Edits to a nanobody designed against rubrerythrin

The target is rubrerythrin from Halanaerobiales, possibly a single domain of it: MFTSRLKGIEALEMAKNIEKDGFEFYQEQADRVDDDLKKLFLKLANDEKDHYKRFEELKHDHKKKTGEEDDYVYEPEVSAYLRVLVESTIFPEKAIKSFNNLDSILNFAIQAEKDSILFYQELLKYNKGRTAEVLTRLIKEEKTHLLDLTKYKADLK

The starting nanobody, numbered sequentially like the target, is: QVQLVESGGGSVQAGGSLRLSCAASGSLSDYLYVAWFRQAPGKGREGVAVISVETYYADAVKGRFTISQDNAKNTLYLQMNSLKPEDTAMYYCAASNSAKARRPFALDEDFYYWGQGTQVTVSS

In silico complex, binder last:
């Protein structure tokens, strides 16, 4: 199957949208829960807000340094992989509103954090300098999200 | 629990500019939504600009006002250019974590933390 190839700027836009969707998910779920889980979800939402702004900055810097003709293009199989990670596990608006039990919420959040890590690790392979530094930091932060969510789920038992 | 203190208000002629500041005692970056509201005499408080992942402006101020947040200084700003007499109001800084605060022109009931306000007066 042939898919359109992603430009560098488009991949940064996809990363930005992943963070926006995560922000909306966590803040929406925070309104539905109490106590320590509310605090956790608000923290995760705030982290997603910060990540969104970092990708906005990277995208802005990318446009300043790279003309559209000079932008690098991901190989077809890498582009397809990145698209699958976003399309199969994103935070769709309908799914956000349909979660009615805590176990489903946590399982979805954990999977989304895993897919975000995979997405950013793939981007890291093809980026250098400031972008690589930001991606490395964000991967570390997303791993902390994964650990916190997994620990909370385990402690429910 | 954040305490918010506005400053930078004053009197200016139409067409002029002012920059409002909002200093926070707690970490302002802990809030998903930070905003400026205003209240003209005898009217309800109305939203002016809201910062979150995206930034929203009331139609009346689009292109003239700019909201910004400096986390290093723990301060929210409102740059107001091309001021009009109808911009005369008490201006308030506000913060919230409620999902209802996401929409443009969010109601003041969707924001939980407020400053005491700073007066802006624009003369003809």
């Amino acid at each position: 199957m042939f898919t359109s190839r992603l430009k560098g700027i488009e991949a940064l836009e996809m990363a930005k949208n992943i963070e926006k969707d995560g922000f909306e998910f966590y803040q929406e779920q925070a309104d539905r829960v109490d106590d320590d889980l509310k605090k956790l979800f608000l923290k995760l939402a705030n982290d997603e807000k910060d990540h969104y702004k970092r990708f906005e900055e990277l995208k802005h810097d990318h446009k300043k340094k790279t003309g559209e003709e000079d932008d690098y293009v991901y190989e077809p199989e890498v582009s397809a992989y990145l698209r699958v990670l976003v399309e199969s596990t994103i935070f769709p608006e309908k799914a956000i509103k349909s979660f009615n039990n805590l176990d489903s919420i946590l399982n979805f959040a954990i999977q989304a954090e895993k897919d975000s890590i995979l997405f950013y690790q793939e981007l890291l392979k093809y980026n250098k300098g400031r972008t690589a530094e930001v991606l490395t930091r964000l991967i570390k932060e997303e791993k902390t999200h994964l650990l916190d969510l997994t620990k909370y789920k385990a402690d429910l038992k | 629990q954040v305490q918010l203190v506005e400053s930078g208000g004053g009197s200016v002629q139409a067409g002029g500019s002012l920059r409002l500041s909002c200093a926070a005692s707690g970490s302002l970056s802990d809030y998903l939504y930070v905003a400026w509201f205003r209240q003209a005499p005898g009217k309800g408080r109305e939203g002016v600009a809201v910062i979150s992942v995206e930034t929203y402006y009331a139609d009346a101020v689009k292109g003239r006002f700019t909201i910004s947040q400096d986390n290093a200084k723990n301060t929210l700003y409102l740059q107001m250019n091309s001021l009009k007499p109808e911009d005369t109001a008490m201006y308030y800084c506000a913060a919230s974590n409620s999902a209802k605060a996401r929409r443009p022109f969010a109601l003041d009931e969707d924001f939980y933390y407020w400053g005491q306000g700073t007066q802006v007066t624009v003369s003809s």

All structures are models, and all effects on binding are predicted from them rather than measured.

Consider S52T with A99S. Relative to the starting design, predicted affinity is lowered. Originally, the backbones of Ser52 (CDR2) and Ala99 (CDR3) hydrogen-bond to target Lys53 and Asp31, respectively. The mutant cannot be placed reliably, leaving the cause unclear, and the start remains the working design.

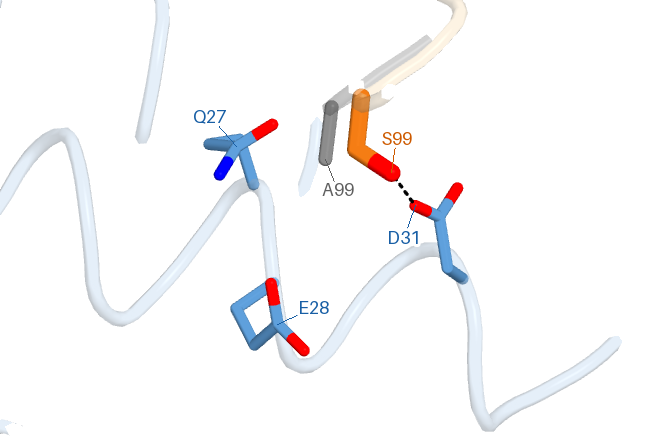
A99S (old side chain gray, new orange) beside target Gln27, Glu28 and Asp31 (blue). Only one of the repeated predictions is pictured each time, with dashes for its possible hydrogen bonds; only those that persist from model to model count as bonds in the text.

Under S29R, D30G, Y33D and S98T, the modelled interface becomes much weaker. Before editing, the binder's Asp30 backbone bonds to target Asn46, and Tyr33, also in CDR1, lies against target Phe23 and bonds to Gln27. No dependable pose emerges, though added backbone flexibility and a charge near Phe23 could both be costly.

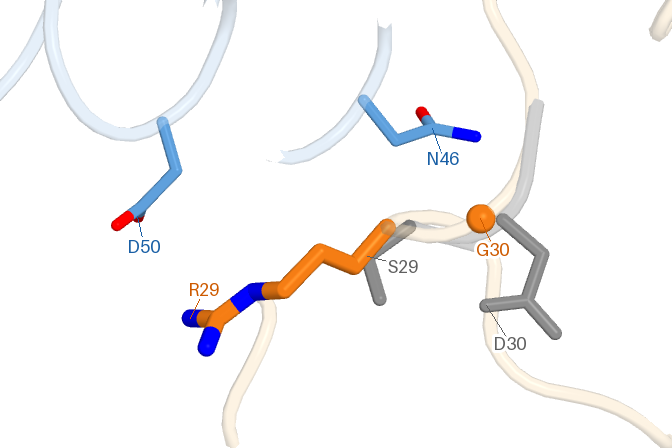
S29R and D30G, overlaid on the earlier pose, with target Asn46 and Asp50.

Engineered into the working design, Y33F, V53M, E54F and N97D are predicted to loosen binding greatly. The mutant's placement is uncertain, but phenylalanine can reproduce neither Tyr33's hydrogen bond to target Gln27 nor Glu54's salt bridge to target Lys20. Asp97 also puts a charge where asparagine rested on target Leu42.

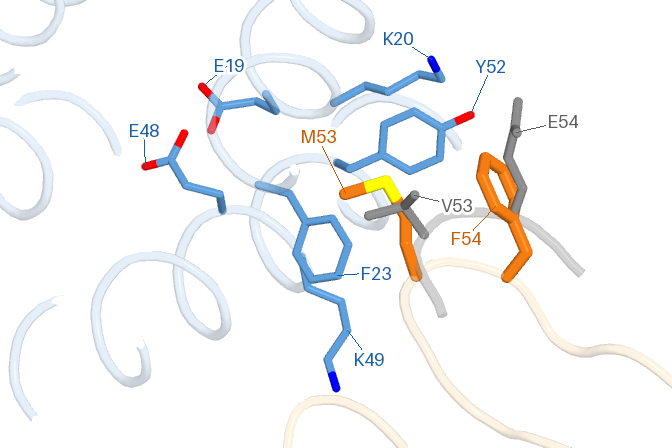
V53M and E54F with target Lys20, Phe23, Lys49 and Tyr52.

For Y33N, V53I and A99S, the model expects binding to rise. Asn33 gives up contact with target Phe23 but keeps the bond to Gln27. The larger Ile53 retains valine's contacts with target Phe23, Lys49 and Tyr52 and also reaches Lys20. Ser99 adds a side-chain hydrogen bond to target Asp31 and settles against Gln27 and Glu28. The binder's Asn97 and Ser98 gain backbone bonds to Gln27, while its Tyr31 loses one to Lys49. Fuller packing and added bonds plausibly share the credit, and this mutant becomes the working design.

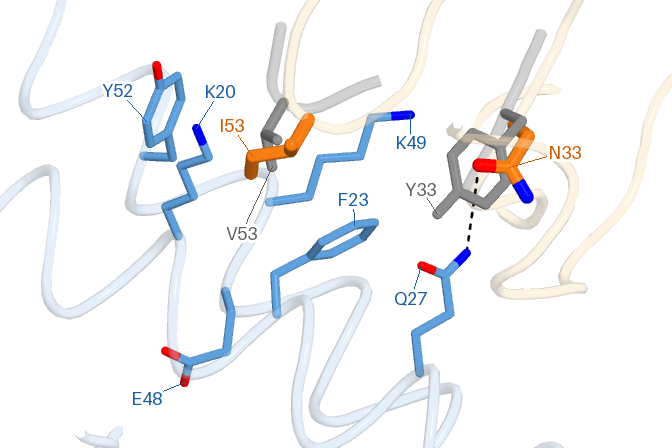
V53I and Y33N with target Lys20, Phe23, Gln27, Lys49 and Tyr52.

Under L32I and S52T, predicted affinity goes down sharply. Binder Ser52 now only grazes the target, whereas Leu32 in CDR1 nestles among target Phe23, Gln27, Ala45 and Asn46, its backbone bonded to Lys49. The mutant has no trustworthy pose; isoleucine, branching nearer the backbone, may fit this site poorly.

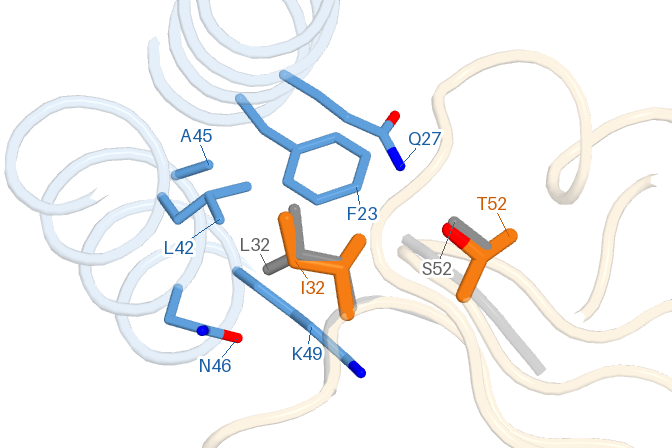
L32I and S52T with target Phe23, Gln27, Ala45, Asn46 and Lys49.

If the binder is given S29K and R102N, it is expected to bind better. Lys29 keeps serine's backbone bond to target Asn46. In CDR3, Asn102 only brushes the surface, forfeiting arginine's packing on target Glu24, hydrogen bond to Gln27 and salt bridge to Glu28. These contacts do not explain the gain. Both edits are carried forward.

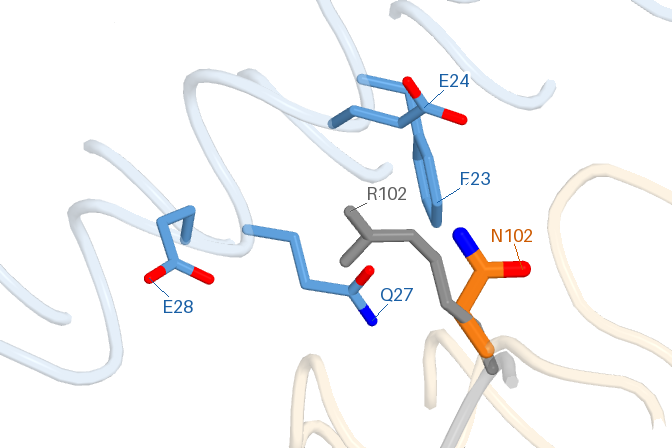
R102N with target Phe23, Glu24, Gln27 and Glu28.

Consider Y31Q, L32V and S52F. Relative to the working design, predicted affinity is greatly lowered. The binder's Tyr31 and Ser52 make only marginal contact beforehand, so shortening the well-packed Leu32 is a natural suspect, as is crowding by Phe52. Without a reliable pose, neither can be confirmed.

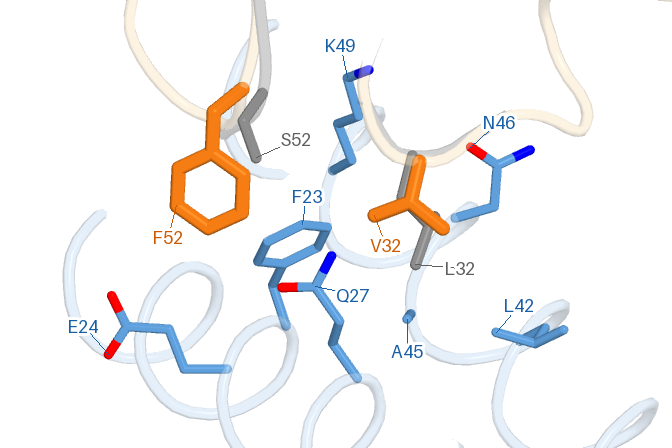
L32V and S52F, overlaid on the earlier pose, with target Phe23, Gln27, Ala45 and Lys49.

Under S52L alone, the modelled interface becomes weaker. Where serine skimmed target Phe23 and Lys49, leucine makes a backbone bond to Lys49, and binder Asn102 gains packing and a bond with target Gln27. The added contacts do not account for the decline, although position 52 may accommodate bulk poorly.

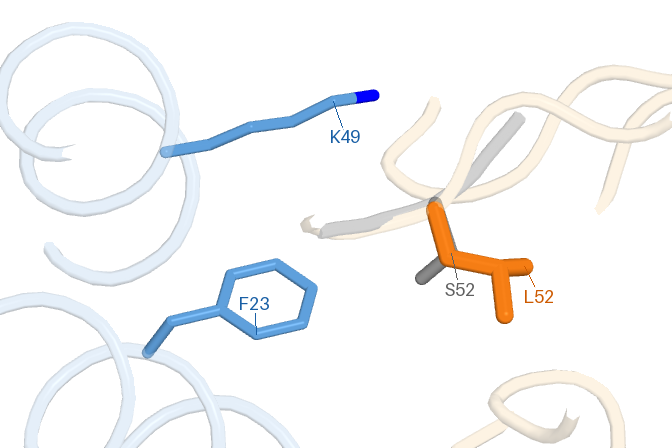
S52L with target Phe23 and Lys49.

Engineered into the working design, Y31N, L32V, S52G and S99I are predicted to loosen binding markedly. No convincing pose results. Valine again shortens the binder's Leu32, and Ile99 lacks the hydroxyl with which serine, in the working design, bonds to target Glu28 and Asp31. Either could contribute.

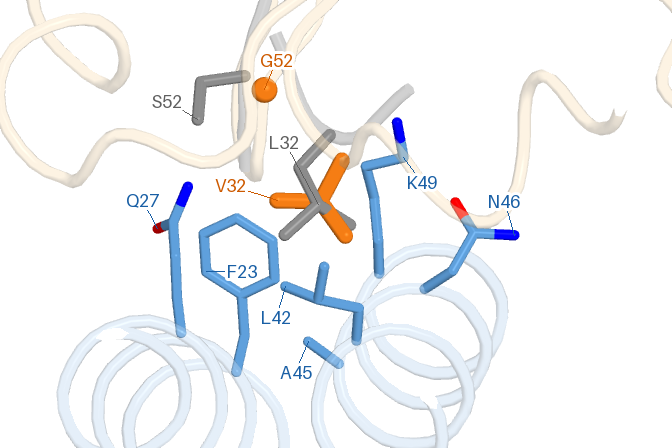
L32V and S52G with target Phe23, Gln27, Ala45, Asn46 and Lys49.

For N97Y and S99T, the model expects binding to fall steeply. Tyr97 keeps asparagine's contacts with target Gln27 and Leu42 and extends onto Asp31. Thr99 still bonds to target Glu28 but loses both of serine's bonds to Asp31, and binder Ile53 loses its packing on target Lys49. The bulkier pair may displace CDR3 from Asp31.

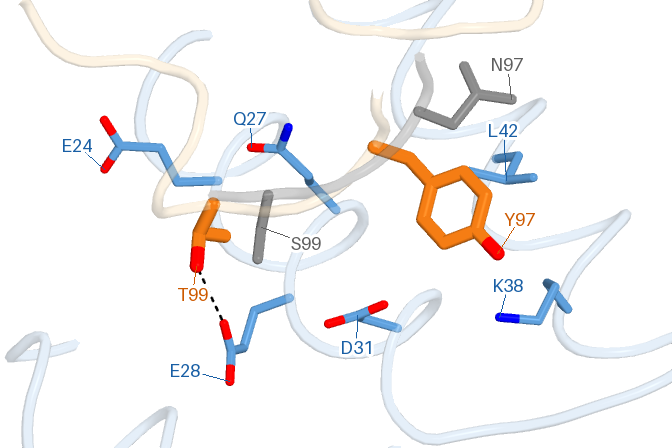
S99T and N97Y with target Gln27, Glu28, Asp31 and Leu42.

Under Y31F, I53T and S99R, predicted affinity goes down substantially. The mutant cannot be positioned with confidence. Thr53 offers a smaller, more polar surface to target Phe23 and Tyr52 than isoleucine does, and Arg99, though complementary in charge to target Glu28 and Asp31, may be too long for serine's place.

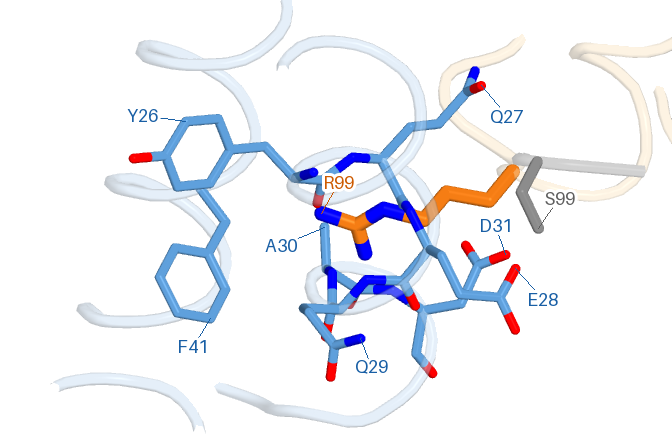
S99R, overlaid on the earlier pose, with target Gln27, Glu28 and Asp31.

If the binder is given L32R alone, it will likely bind far worse. No reliable pose is found, but this single edit shows that the position is sensitive. A long, charged side chain presumably cannot match leucine's snug, nonpolar fit against target Phe23 and Ala45.

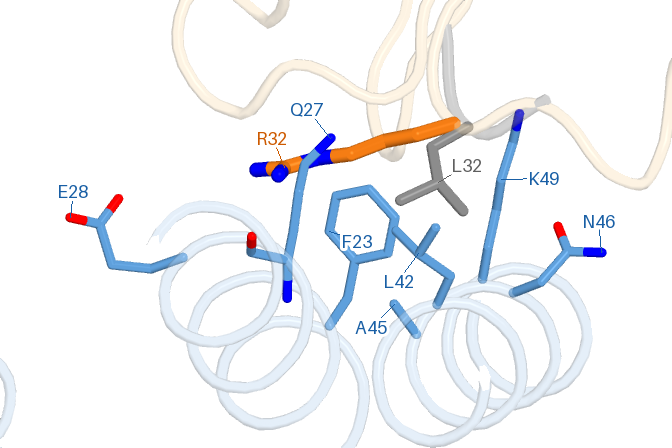
L32R, overlaid on the earlier pose, with target Phe23, Gln27, Ala45 and Asn46.

Consider V34T, S52T, N102R and Y112D. Relative to the working design, predicted affinity is raised. Binder positions 34 and 112 have no consistent target contact before or after, and Thr52 is as peripheral as serine. The restored Arg102 lies against target Phe23, Glu24 and Gln27, bonds to Gln27 and forms a salt bridge with Glu28. That suits this acidic patch, but an earlier mutant improved while losing arginine, so its share is uncertain. All four edits are kept.

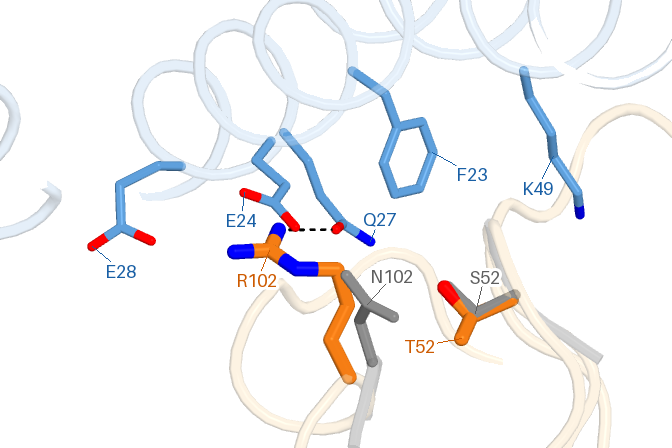
N102R and S52T with target Phe23, Glu24, Gln27, Glu28 and Lys49.

Under K100L, the modelled interface becomes stronger. In CDR3, lysine grazed target Asp31, and leucine grazes Gln27 instead. Binder Ser99 loses its side-chain bond to Asp31, and Arg102 loses its packing on target Phe23 and its bond to Gln27. The benefit belongs to this edit, though the contacts offer no explanation, and it joins the working design.

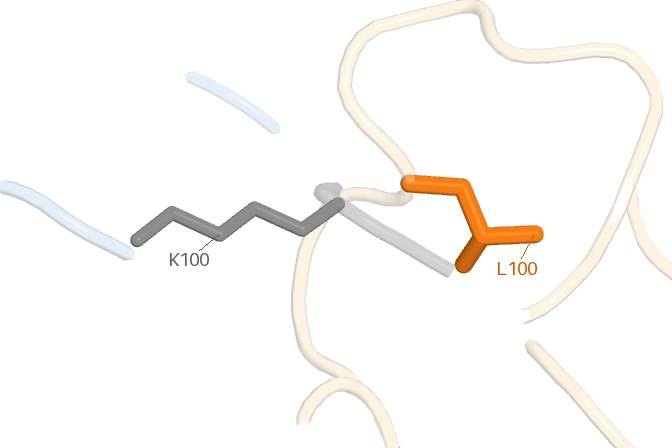
K100L, with no target residue near enough to be drawn.

Engineered into the working design, D30Q, Y31W, S98T and S99E are predicted to loosen binding severely. Binder positions 30 and 31 contribute little contact either way, and Thr98 keeps the backbone bond to target Gln27. Glu99, however, loses the backbone bond to target Asp31 and brings a negative charge close to Glu28, while Arg102 loses its Glu28 salt bridge and Glu24 packing. Repulsion probably contributes, and a new salt bridge from binder Lys29 to target Asp50 does not compensate.

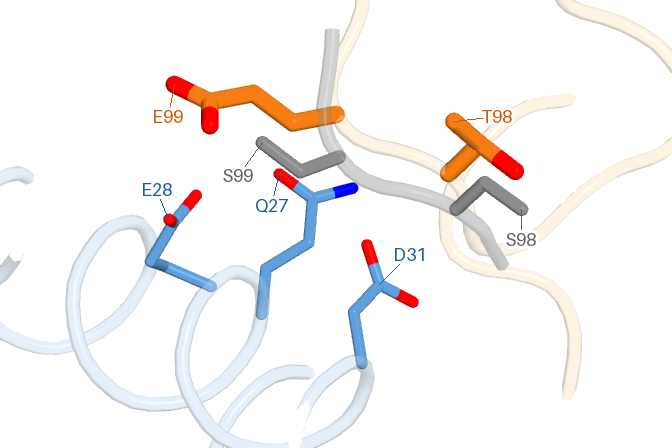
S99E and S98T with target Gln27, Glu28 and Asp31.

For T52S, S98P and S99A, the model expects binding to fall considerably. Binder position 52 stays peripheral. Pro98, which has no amide hydrogen, loses the backbone bond to target Gln27, as does neighboring Asn97. Ala99 keeps its packing on Gln27 but loses contact with Glu28 and the bond to Asp31, and Arg102 comes off target Glu24. Proline may distort this stretch of CDR3.

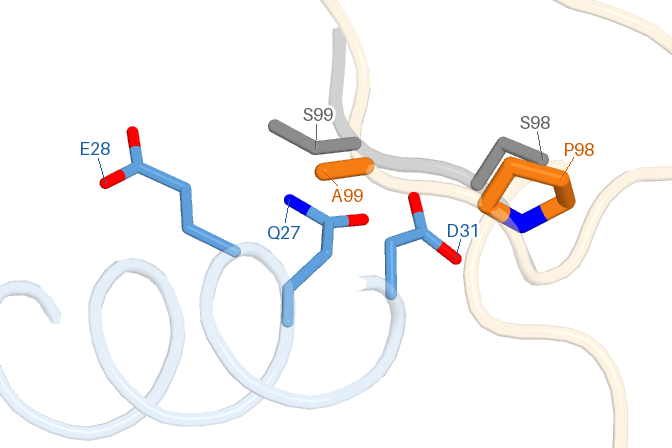
S99A and S98P with target Gln27, Glu28 and Asp31.

The best design overall carries S29K, Y33N, V34T, S52T, V53I, A99S, K100L and Y112D. It has a confidently modelled interface and is predicted to bind far better than the start: QVQLVESGGGSVQAGGSLRLSCAASGSLKDYLNTAWFRQAPGKGREGVAVITIETYYADAVKGRFTISQDNAKNTLYLQMNSLKPEDTAMYYCAASNSSLARRPFALDEDFDYWGQGTQVTVSS

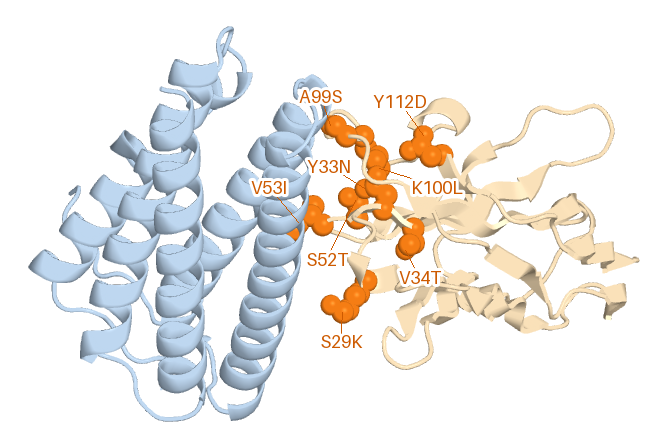
The final complex, with the target pale blue, the binder pale orange and the changed side chains as orange spheres.

On this helical face of the target, the predictions favor aliphatic side chains on either side of Phe23: leucine at binder position 32, reaching Ala45 and Asn46, and isoleucine at 53, reaching Lys20, Lys49 and Tyr52. Around them, they favor polar partners. Binder Glu54 pairs with target Lys20 and bonds to Tyr52, the Lys29 backbone bonds to target Asn46, and Asn33 joins the Asn97 and Ser98 backbones in bonding to target Gln27. The acidic patch of Glu24, Glu28 and Asp31 is met by a small serine at 99 and by Arg102, although the arginine appears dispensable. Leucine is preferred to lysine at 100, for reasons unclear.

The predictions disfavor replacing binder Leu32, most clearly with arginine, and enlarging position 52 to leucine. From combined edits, and so less certainly, they also argue against a polar residue at 53, loss of the acid at 54, bulk at 97, proline at 98, and anything large or negatively charged at 99.